User: The target is a bacterial DUF177 domain-containing protein: MKLQIDRIINEEKIEIDEVIDFSNVSMPVKIVEPVKIHLNFENLGKREVRVSGEILATLRLTCVVCLEEFDEKLKIEVDETYIPETFIENRKEERPIEELSEFTYKGSYLDTFEIVRDNILEFIPPYPKCPKCASKTEEI
The starting design is a 93-residue minibinder: GFTVEDWTRILDRMLAKLVKLVKKAKSTGNPEERKKIKRKVKEQAREVLERMTGFYRAQFKGNTNGSEREEFKELFKELARRLKEILLEFFRQ

Predicted structure:
């Protein structure tokens, strides 16, 4: 879903409550349920946008200890700032480290689907443990 | 499995969050809150290193050829350089 930047600027804040189907999306793990999102898109001025809220996803993972498949529910908190890529592309110098905390967008819209995909991708655990194996590790 | 692009997107995002934590640690005046944020910086940095290790291992086990290997090597060096710069900035405090 593409959310026009001019709409965010005009409305100041847009709230999205949606369910997204990932069944046809290439992901490194299986997403076993539609993804639920609650996101706010806030105008920060200068065509900059804050994206905040949460994403609820269920992943099918393989436990690194027992090798069994299990489903894990993720609640992902989003708090990101998006700026136009043209603000960066016109610079010939390497960006200061302080500017590396913003994300960029091209054109005139934010792709809500890509924002959600990128957040889920980040939160895929690199060494997943099923609840049974994880509780054994945490016992005294 | 994870593509090179997937790993790149993951690591780019994790490094951006690390920068945000370092900036927050610099701007927080309350000593106890700053200590909590510095702990989060160290934890995030460790998570970045673990994910880079996973990236290296996945690429080593995956389909690697000369051109993909060189692209991976250059990407990995850039990610390592960014992490080093962020941590140097953090320790200057």
């Amino acid at each position: 879903m593409k959310l026009q930047i001019d709409r965010i600027i005009n409305e100041e804040k847009i709230e999205i409550d949606e369910v997204i189907d990932f069944s046809n999306v290439s992901m490194p793990v299986k997403i076993v349920e539609p993804v639920k999102i609650h996101l706010n898109f806030e105008n920060l001025g200068k065509r900059e946008v804050r994206v905040s809220g949460e994403i609820l996803a269920t992943l099918r993972l393989t436990c690194v200890v027992c090798l069994e498949e299990f489903d894990e529910k993720l609640k992902i908190e989003v708090d990101e700032t998006y700026i136009p890529e043209t603000f960066i592309e016109n610079r010939k110098e390497e960006r200061p480290i302080e500017e590396l905390s913003e994300f960029t967008y091209k054109g005139s819209y934010l792709d809500t689907f890509e924002i959600v995909r990128d957040n889920i991708l980040e939160f895929i655990p690199p060494y997943p443990k099923c609840p049974k194996c994880a509780s054994k590790t945490e016992e005294i | 499995g994870f593509t090179v692009e997937d790993w790149t997107r993951i690591l780019d995002r994790m490094l951006a969050k690390l920068v945000k934590l370092v900036k927050k640690a610099k701007s927080t005046g309350n000593p106890e809150e700053r200590k909590k944020i510095k702990r989060k910086v160290k934890e995030q940095a460790r998570e970045v290193l673990e994910r880079m290790t996973g990236f290296y291992r996945a690429q080593f086990k995956g389909n690697t050829n000369g051109s993909e290997r060189e692209e991976f090597k250059e990407l990995f060096k850039e990610l390592a350089r960014r992490l080093k710069e962020i941590l140097l900035e953090f320790f200057r405090q």
Where do they meet?

Expert: The binder's first helix lies across a patch that mixes the target's acidic Asp79, Glu80, Asp118 and Glu122 with its hydrophobic Ile97, Phe103 and Leu121. The second helix reaches target Pro126, and the third reaches target Glu94. All structures and binding changes here come from computer prediction, not from the lab.

User: What happens with Ile10 to Phe plus Ala16 to Tyr in the binder's first helix?

Expert: Ile10 rests against target Leu121 and Glu122, and Ala16 against target Ser101 and Phe103. The pair ranks far worse than the start, with no reliable bound pose. The rings may crowd the interface, though neither swap can be blamed individually.

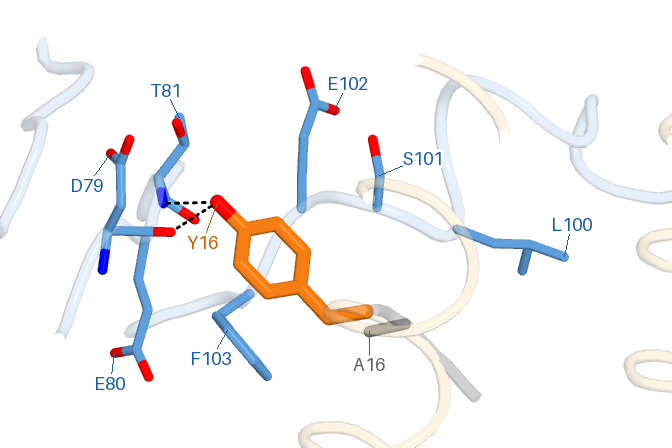
Ala16 to Tyr near target Ser101 and Phe103, with the old side chain gray, the new one orange and target residues blue. In every panel, a dashed line is a polar contact in that particular model; the discussion ignores those that don't recur across predictions.

User: What about Ile10 to Val with Arg13 to Met?

Expert: One turn along from Ile10, Arg13 forms salt bridges with target Glu80 and Glu122, hydrogen-bonds to target Asn119, and touches target Phe103 and Asp118. This variant is far less likely to bind, by the model, and its placement is uncertain. Methionine cannot form those salt bridges, but the smaller valine could also contribute.

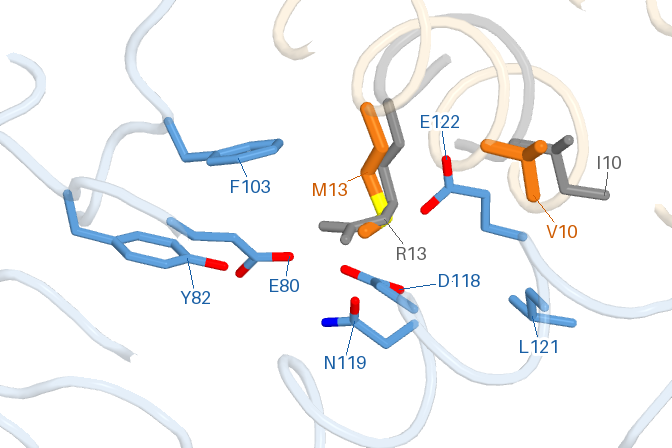
Arg13 to Met and Ile10 to Val, with target Glu80, Leu121 and Glu122.

User: And Lys20 to Asp with Arg51 to Met?

Expert: Lys20, in the first helix, engages both the charge and the backbone of target Asp79. Arg51, in the second, hydrogen-bonds to the backbone of target Glu122 and Ile124 and leans on target Pro126. The combination is predicted to be very harmful, leaving no dependable pose. Repulsion from Asp79 and lost backbone bonds are both plausible causes.

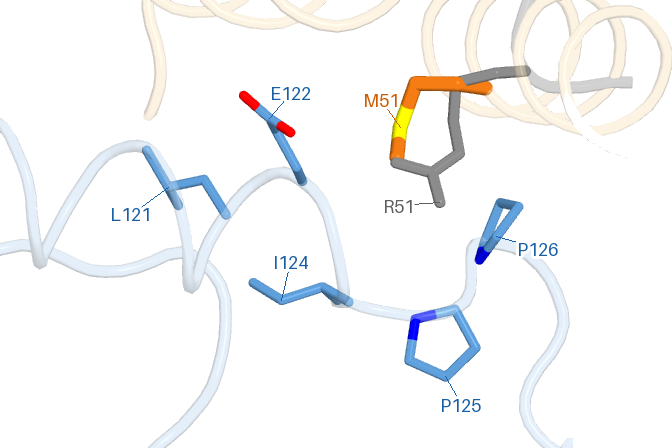
Arg51 to Met beside target Glu122, Ile124 and Pro126.

User: How does Arg13 to Tyr fare alone?

Expert: This replaces only the arginine bridging target Glu80 and Glu122. It ranks far worse, and no convincing complex emerges. A rigid, neutral ring probably suits this acidic pocket much less than a flexible, positive side chain.

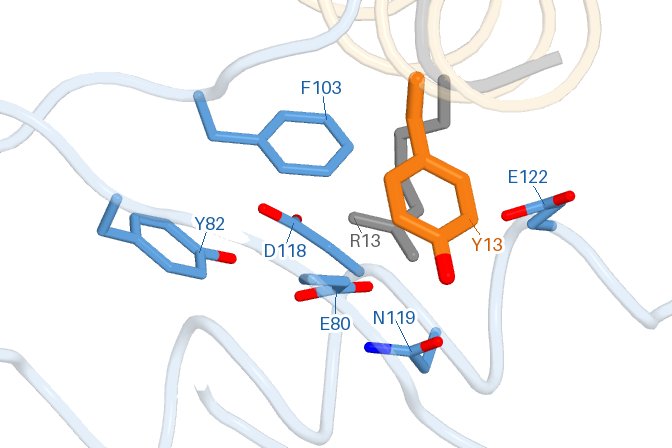
Arg13 to Tyr, overlaid on the earlier design's pose, near target Glu80 and Glu122.

User: And Ala16 to Glu alone?

Expert: Alanine's methyl group sits against target Ser101 and Phe103. The swap is predicted to be very harmful, and the binder has no clear placement. Glutamate may be too long for the space, or its charge unwelcome on an acidic surface.

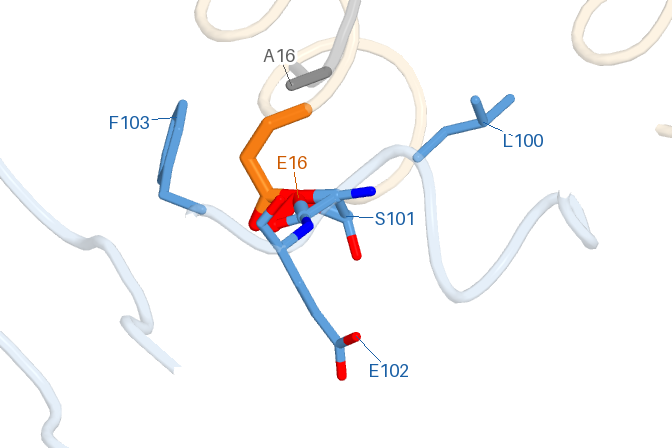
Ala16 to Glu beside target Ser101, Glu102 and Phe103.

User: What about Gly1 to Lys with Arg13 to His?

Expert: Gly1, in the opening loop, only grazes target Pro28, while Arg13 fills the acidic pocket. By the model, binding is far less likely, with no trustworthy pose. Histidine is shorter and mostly neutral, so it probably cannot bridge the acids; the lysine's effect is not isolated.

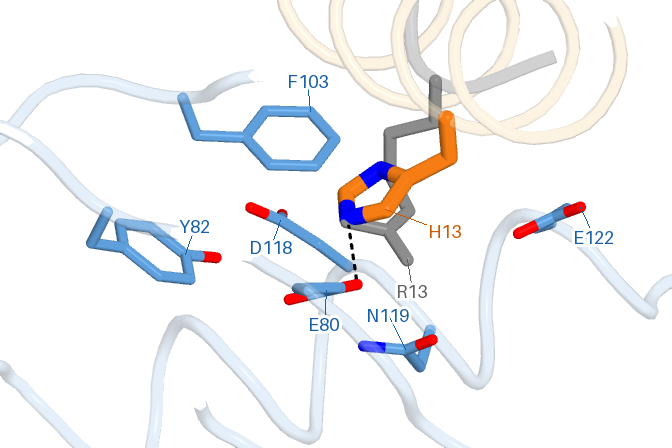
Arg13 to His among target Glu80, Asn119 and Glu122.

User: In the third helix, what do Arg81 to His and Glu89 to Asp do?

Expert: Arg81 pairs with target Glu94, and Glu89 touches target Ile97 near target Glu98. The swaps are predicted to be harmless, but bring no gain and are not kept. His81 has no lasting contact, and Asp89 remains near Glu98's like charge. The lost salt bridge therefore seems dispensable.

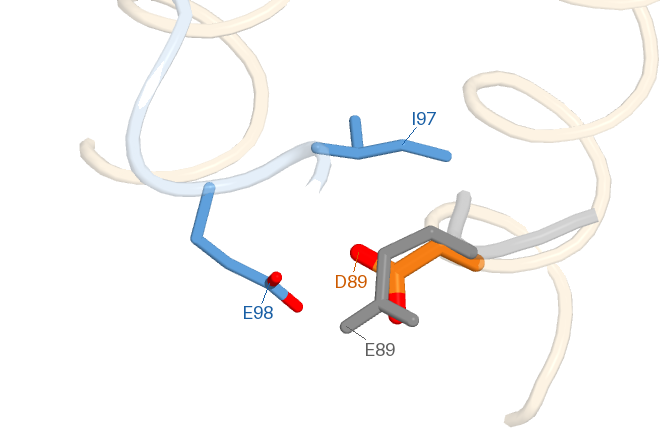
Glu89 to Asp next to target Ile97 and Glu98.

User: And Asp6 to Ile with Arg13 to Gln?

Expert: Asp6, early in the first helix, pairs with target Arg117 and touches target Leu121; Arg13 holds the pocket's glutamates. This trial ranks far worse and yields no reliable pose. Both swaps remove a charged partner, so either could be responsible.

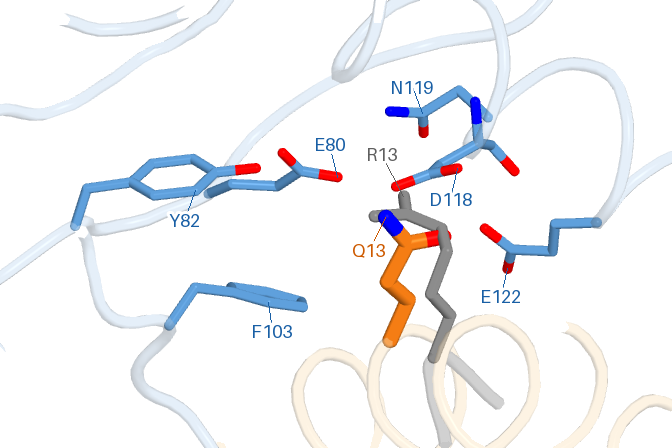
Arg13 to Gln facing target Glu80, Asn119 and Glu122.

User: What about Phe2 to Leu with Lys20 to Arg?

Expert: Phe2, in the opening loop, nestles against target Pro28 and Ile124, while Lys20 holds target Asp79. The variant ranks worse, so the starting design remains the current lead. Its pose is uncertain, but since the swaps preserve hydrophobicity and charge, shape may matter at one or both positions.

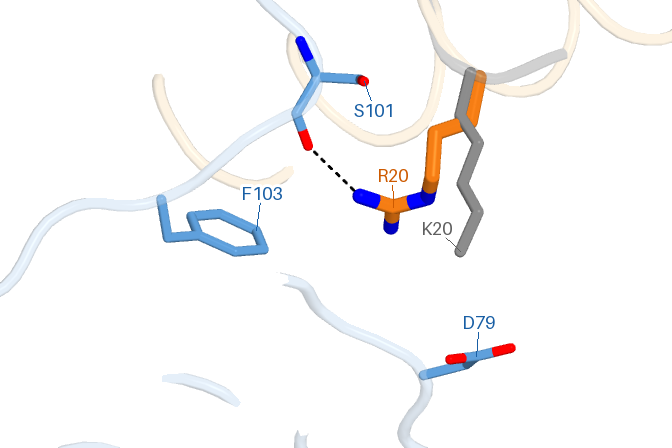
Lys20 to Arg near target Asp79, Ser101 and Phe103.

User: How about Arg9 to Leu?

Expert: Arg9, in the first helix, forms salt bridges with target Glu114 and Asp118 but lies close to the target's positive Arg117. The swap is predicted to be helpful and gives the new current lead. Leu9 rests on Asp118; elsewhere, binder Val19 gains contact with target Glu98, and binder Glu89 leaves target Ile97. The salt bridges apparently contribute little here.

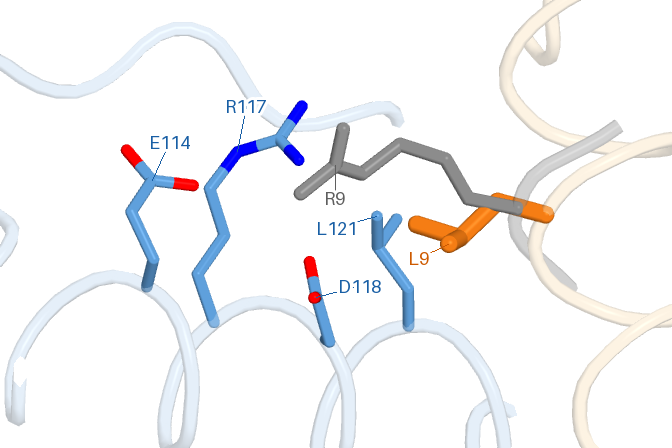
Arg9 to Leu beside target Glu114, Arg117 and Asp118.

User: What if that is followed by Leu9 to Lys?

Expert: Leu9 touches just target Asp118. Lysine ranks about the same, so leucine stays. Lys9 restores arginine's salt bridges and its closeness to target Arg117, so relief of repulsion is a poor explanation for leucine's gain. The contacts do not reveal why arginine trails both.

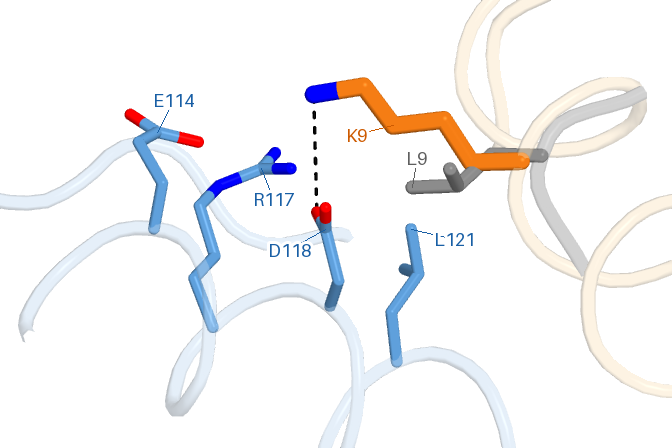
Leu9 to Lys beside target Glu114, Arg117 and Asp118.

User: And Lys17 to His with Glu85 to Arg?

Expert: Lys17, in the first helix, forms a salt bridge with target Glu122. Glu85, in the third, touches target Ile97. The variant is more likely to bind, by the model, and both swaps join the current lead. His17 hydrogen-bonds to Glu122, while Arg85 keeps the Ile97 contact, pairs with target Glu94 and bonds to the backbone of target Arg95. Reversing the charge near Glu94 plausibly helps, though histidine may share the credit.

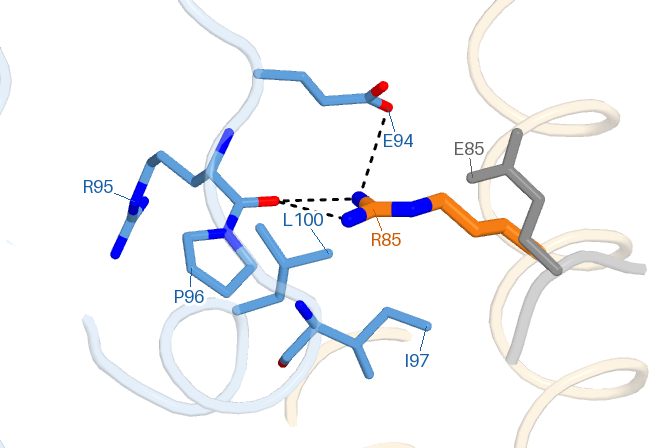
Glu85 to Arg alongside target Glu94, Arg95 and Ile97.

User: What do Ala16 to Thr and Gly54 to Ala do?

Expert: Ala16 meets target Ser101 and Phe103, and Gly54, in the second helix, hardly reaches target Tyr127. The pair ranks better and is carried forward. Thr16 adds target Glu102 to alanine's contacts and Ala54 settles against Tyr127, although binder Glu89 loses a recently regained contact with target Ile97. Modest growth may fill spare room at either site.

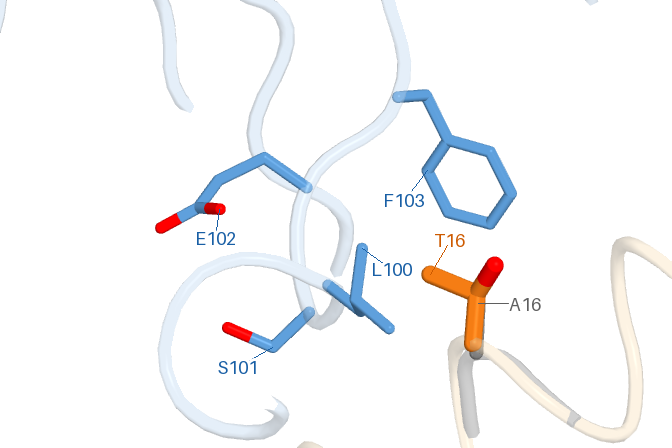
Ala16 to Thr against target Ser101, Glu102 and Phe103.

User: What about Trp7 to Tyr with Arg82 to Ile?

Expert: These sit in the first and third helices, and neither consistently touches the target. Together the swaps are predicted to be harmful and are dropped. The replacements make no stable target contact either, so the contacts leave this unexplained.

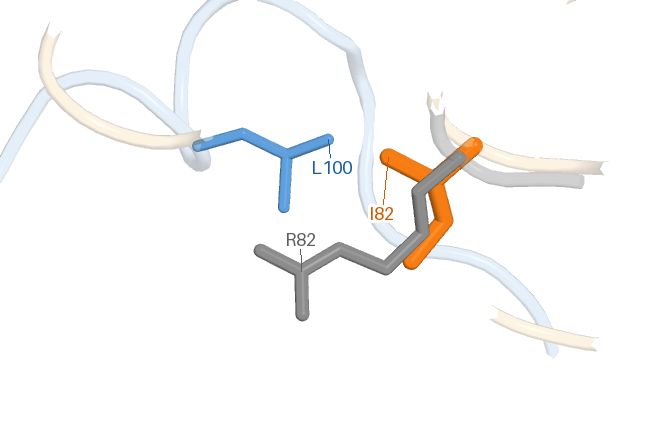
Arg82 to Ile, shown with target Leu100.

User: And Met14 to His with Lys20 to His?

Expert: Met14, in the first helix, lies against target Glu122, and Lys20 pairs with target Asp79. The variant ranks worse than the current lead. His14 adds a bond to Glu122's backbone and binder Arg13 gains packing against Glu122, but His20 merely brushes target Ser101. Losing Asp79 may outweigh those additions, though neither swap is tested alone.

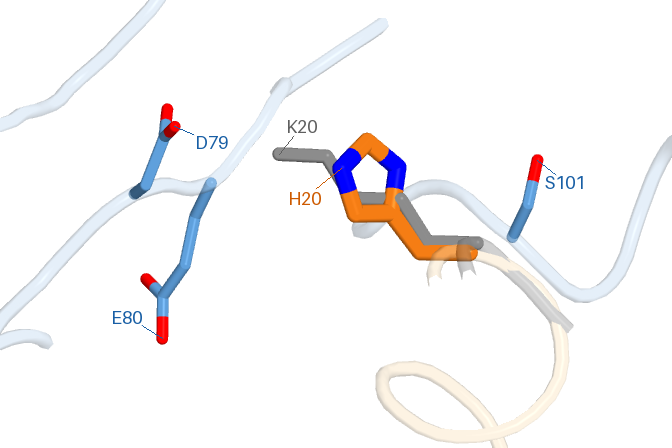
Lys20 to His near target Asp79 and Ser101.

User: How does Glu47 to Arg fare?

Expert: Glu47, in the second helix, has no regular partner on the target. By the model, binding is about equally likely, and the swap is not kept. Arg47 reaches target Phe123 and binder Glu89 again touches target Ile97, suggesting that extra contacts need not be useful ones.

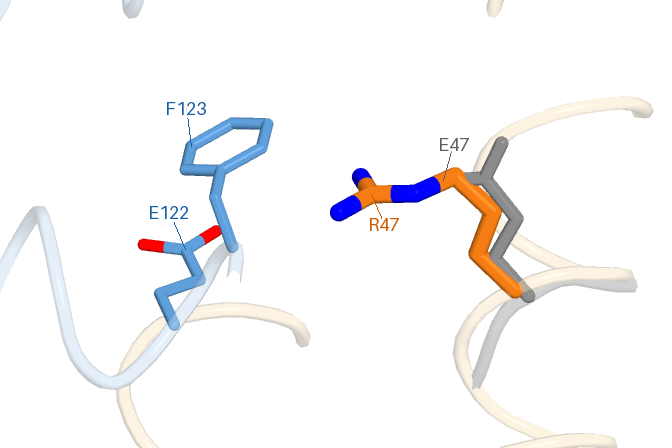
Glu47 to Arg near target Glu122 and Phe123.

User: What about Thr16 to Pro with Lys84 to Glu?

Expert: Thr16 lies along target Ser101, Glu102 and Phe103, while Lys84, in the third helix, has no persistent target contact. The pair ranks far worse, without a credible pose. Proline lacks the backbone hydrogen a helix needs and may distort the first helix, although the charge reversal could also matter.

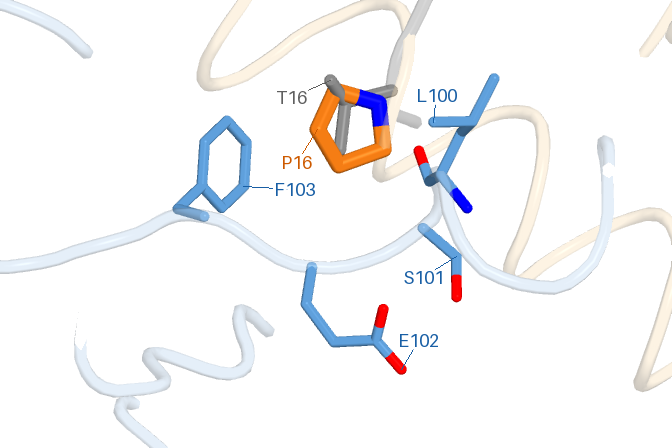
Thr16 to Pro, overlaid on the earlier design's pose, near target Ser101 and Phe103.

User: Which design is best overall?

Expert: The one carrying Arg9 to Leu, Ala16 to Thr, Lys17 to His, Gly54 to Ala and Glu85 to Arg. It ranks far better than the start and has a confidently predicted interface.

Its sequence is: GFTVEDWTLILDRMLTHLVKLVKKAKSTGNPEERKKIKRKVKEQAREVLERMTAFYRAQFKGNTNGSEREEFKELFKELARRLKRILLEFFRQ

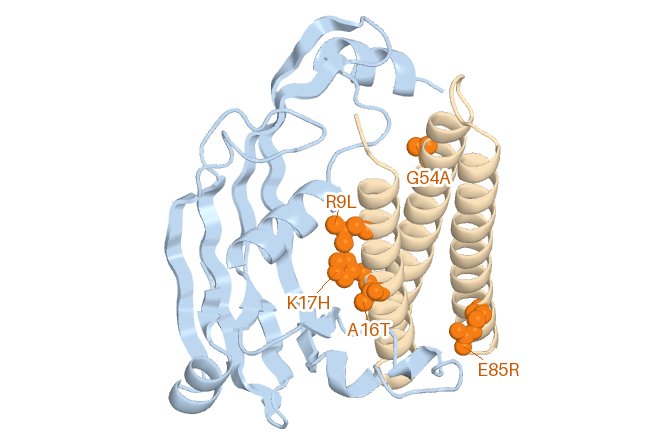
The whole final complex, with the target pale blue, the binder pale orange and side chains that differ from the start as orange spheres.

User: What does this target want from a binder?

Expert: The predictions favor a first helix with well-placed positive charges. The clearest case is Arg13, between target Glu80 and Glu122: every variant replacing it ranks far worse. Lys20 at target Asp79 also appears preferred, though that evidence comes from paired swaps. Around them, binder Phe2, Ile10, Met14 and Val19 supply hydrophobic packing, while binder Asp6, His17 and Lys23 supply polar contacts. At binder position 9, leucine or lysine is favored over arginine.

On the other helices, the favored design has Arg51 bonding to the target's backbone, a small Ala54 against target Tyr127, and a positive Arg85 facing target Glu94.

Binder position 16 appears to need a small, neutral side chain such as threonine or alanine. The predictions argue against glutamate there and, less directly, against a bulky ring or proline. They also argue against giving up Arg13's charge and reach.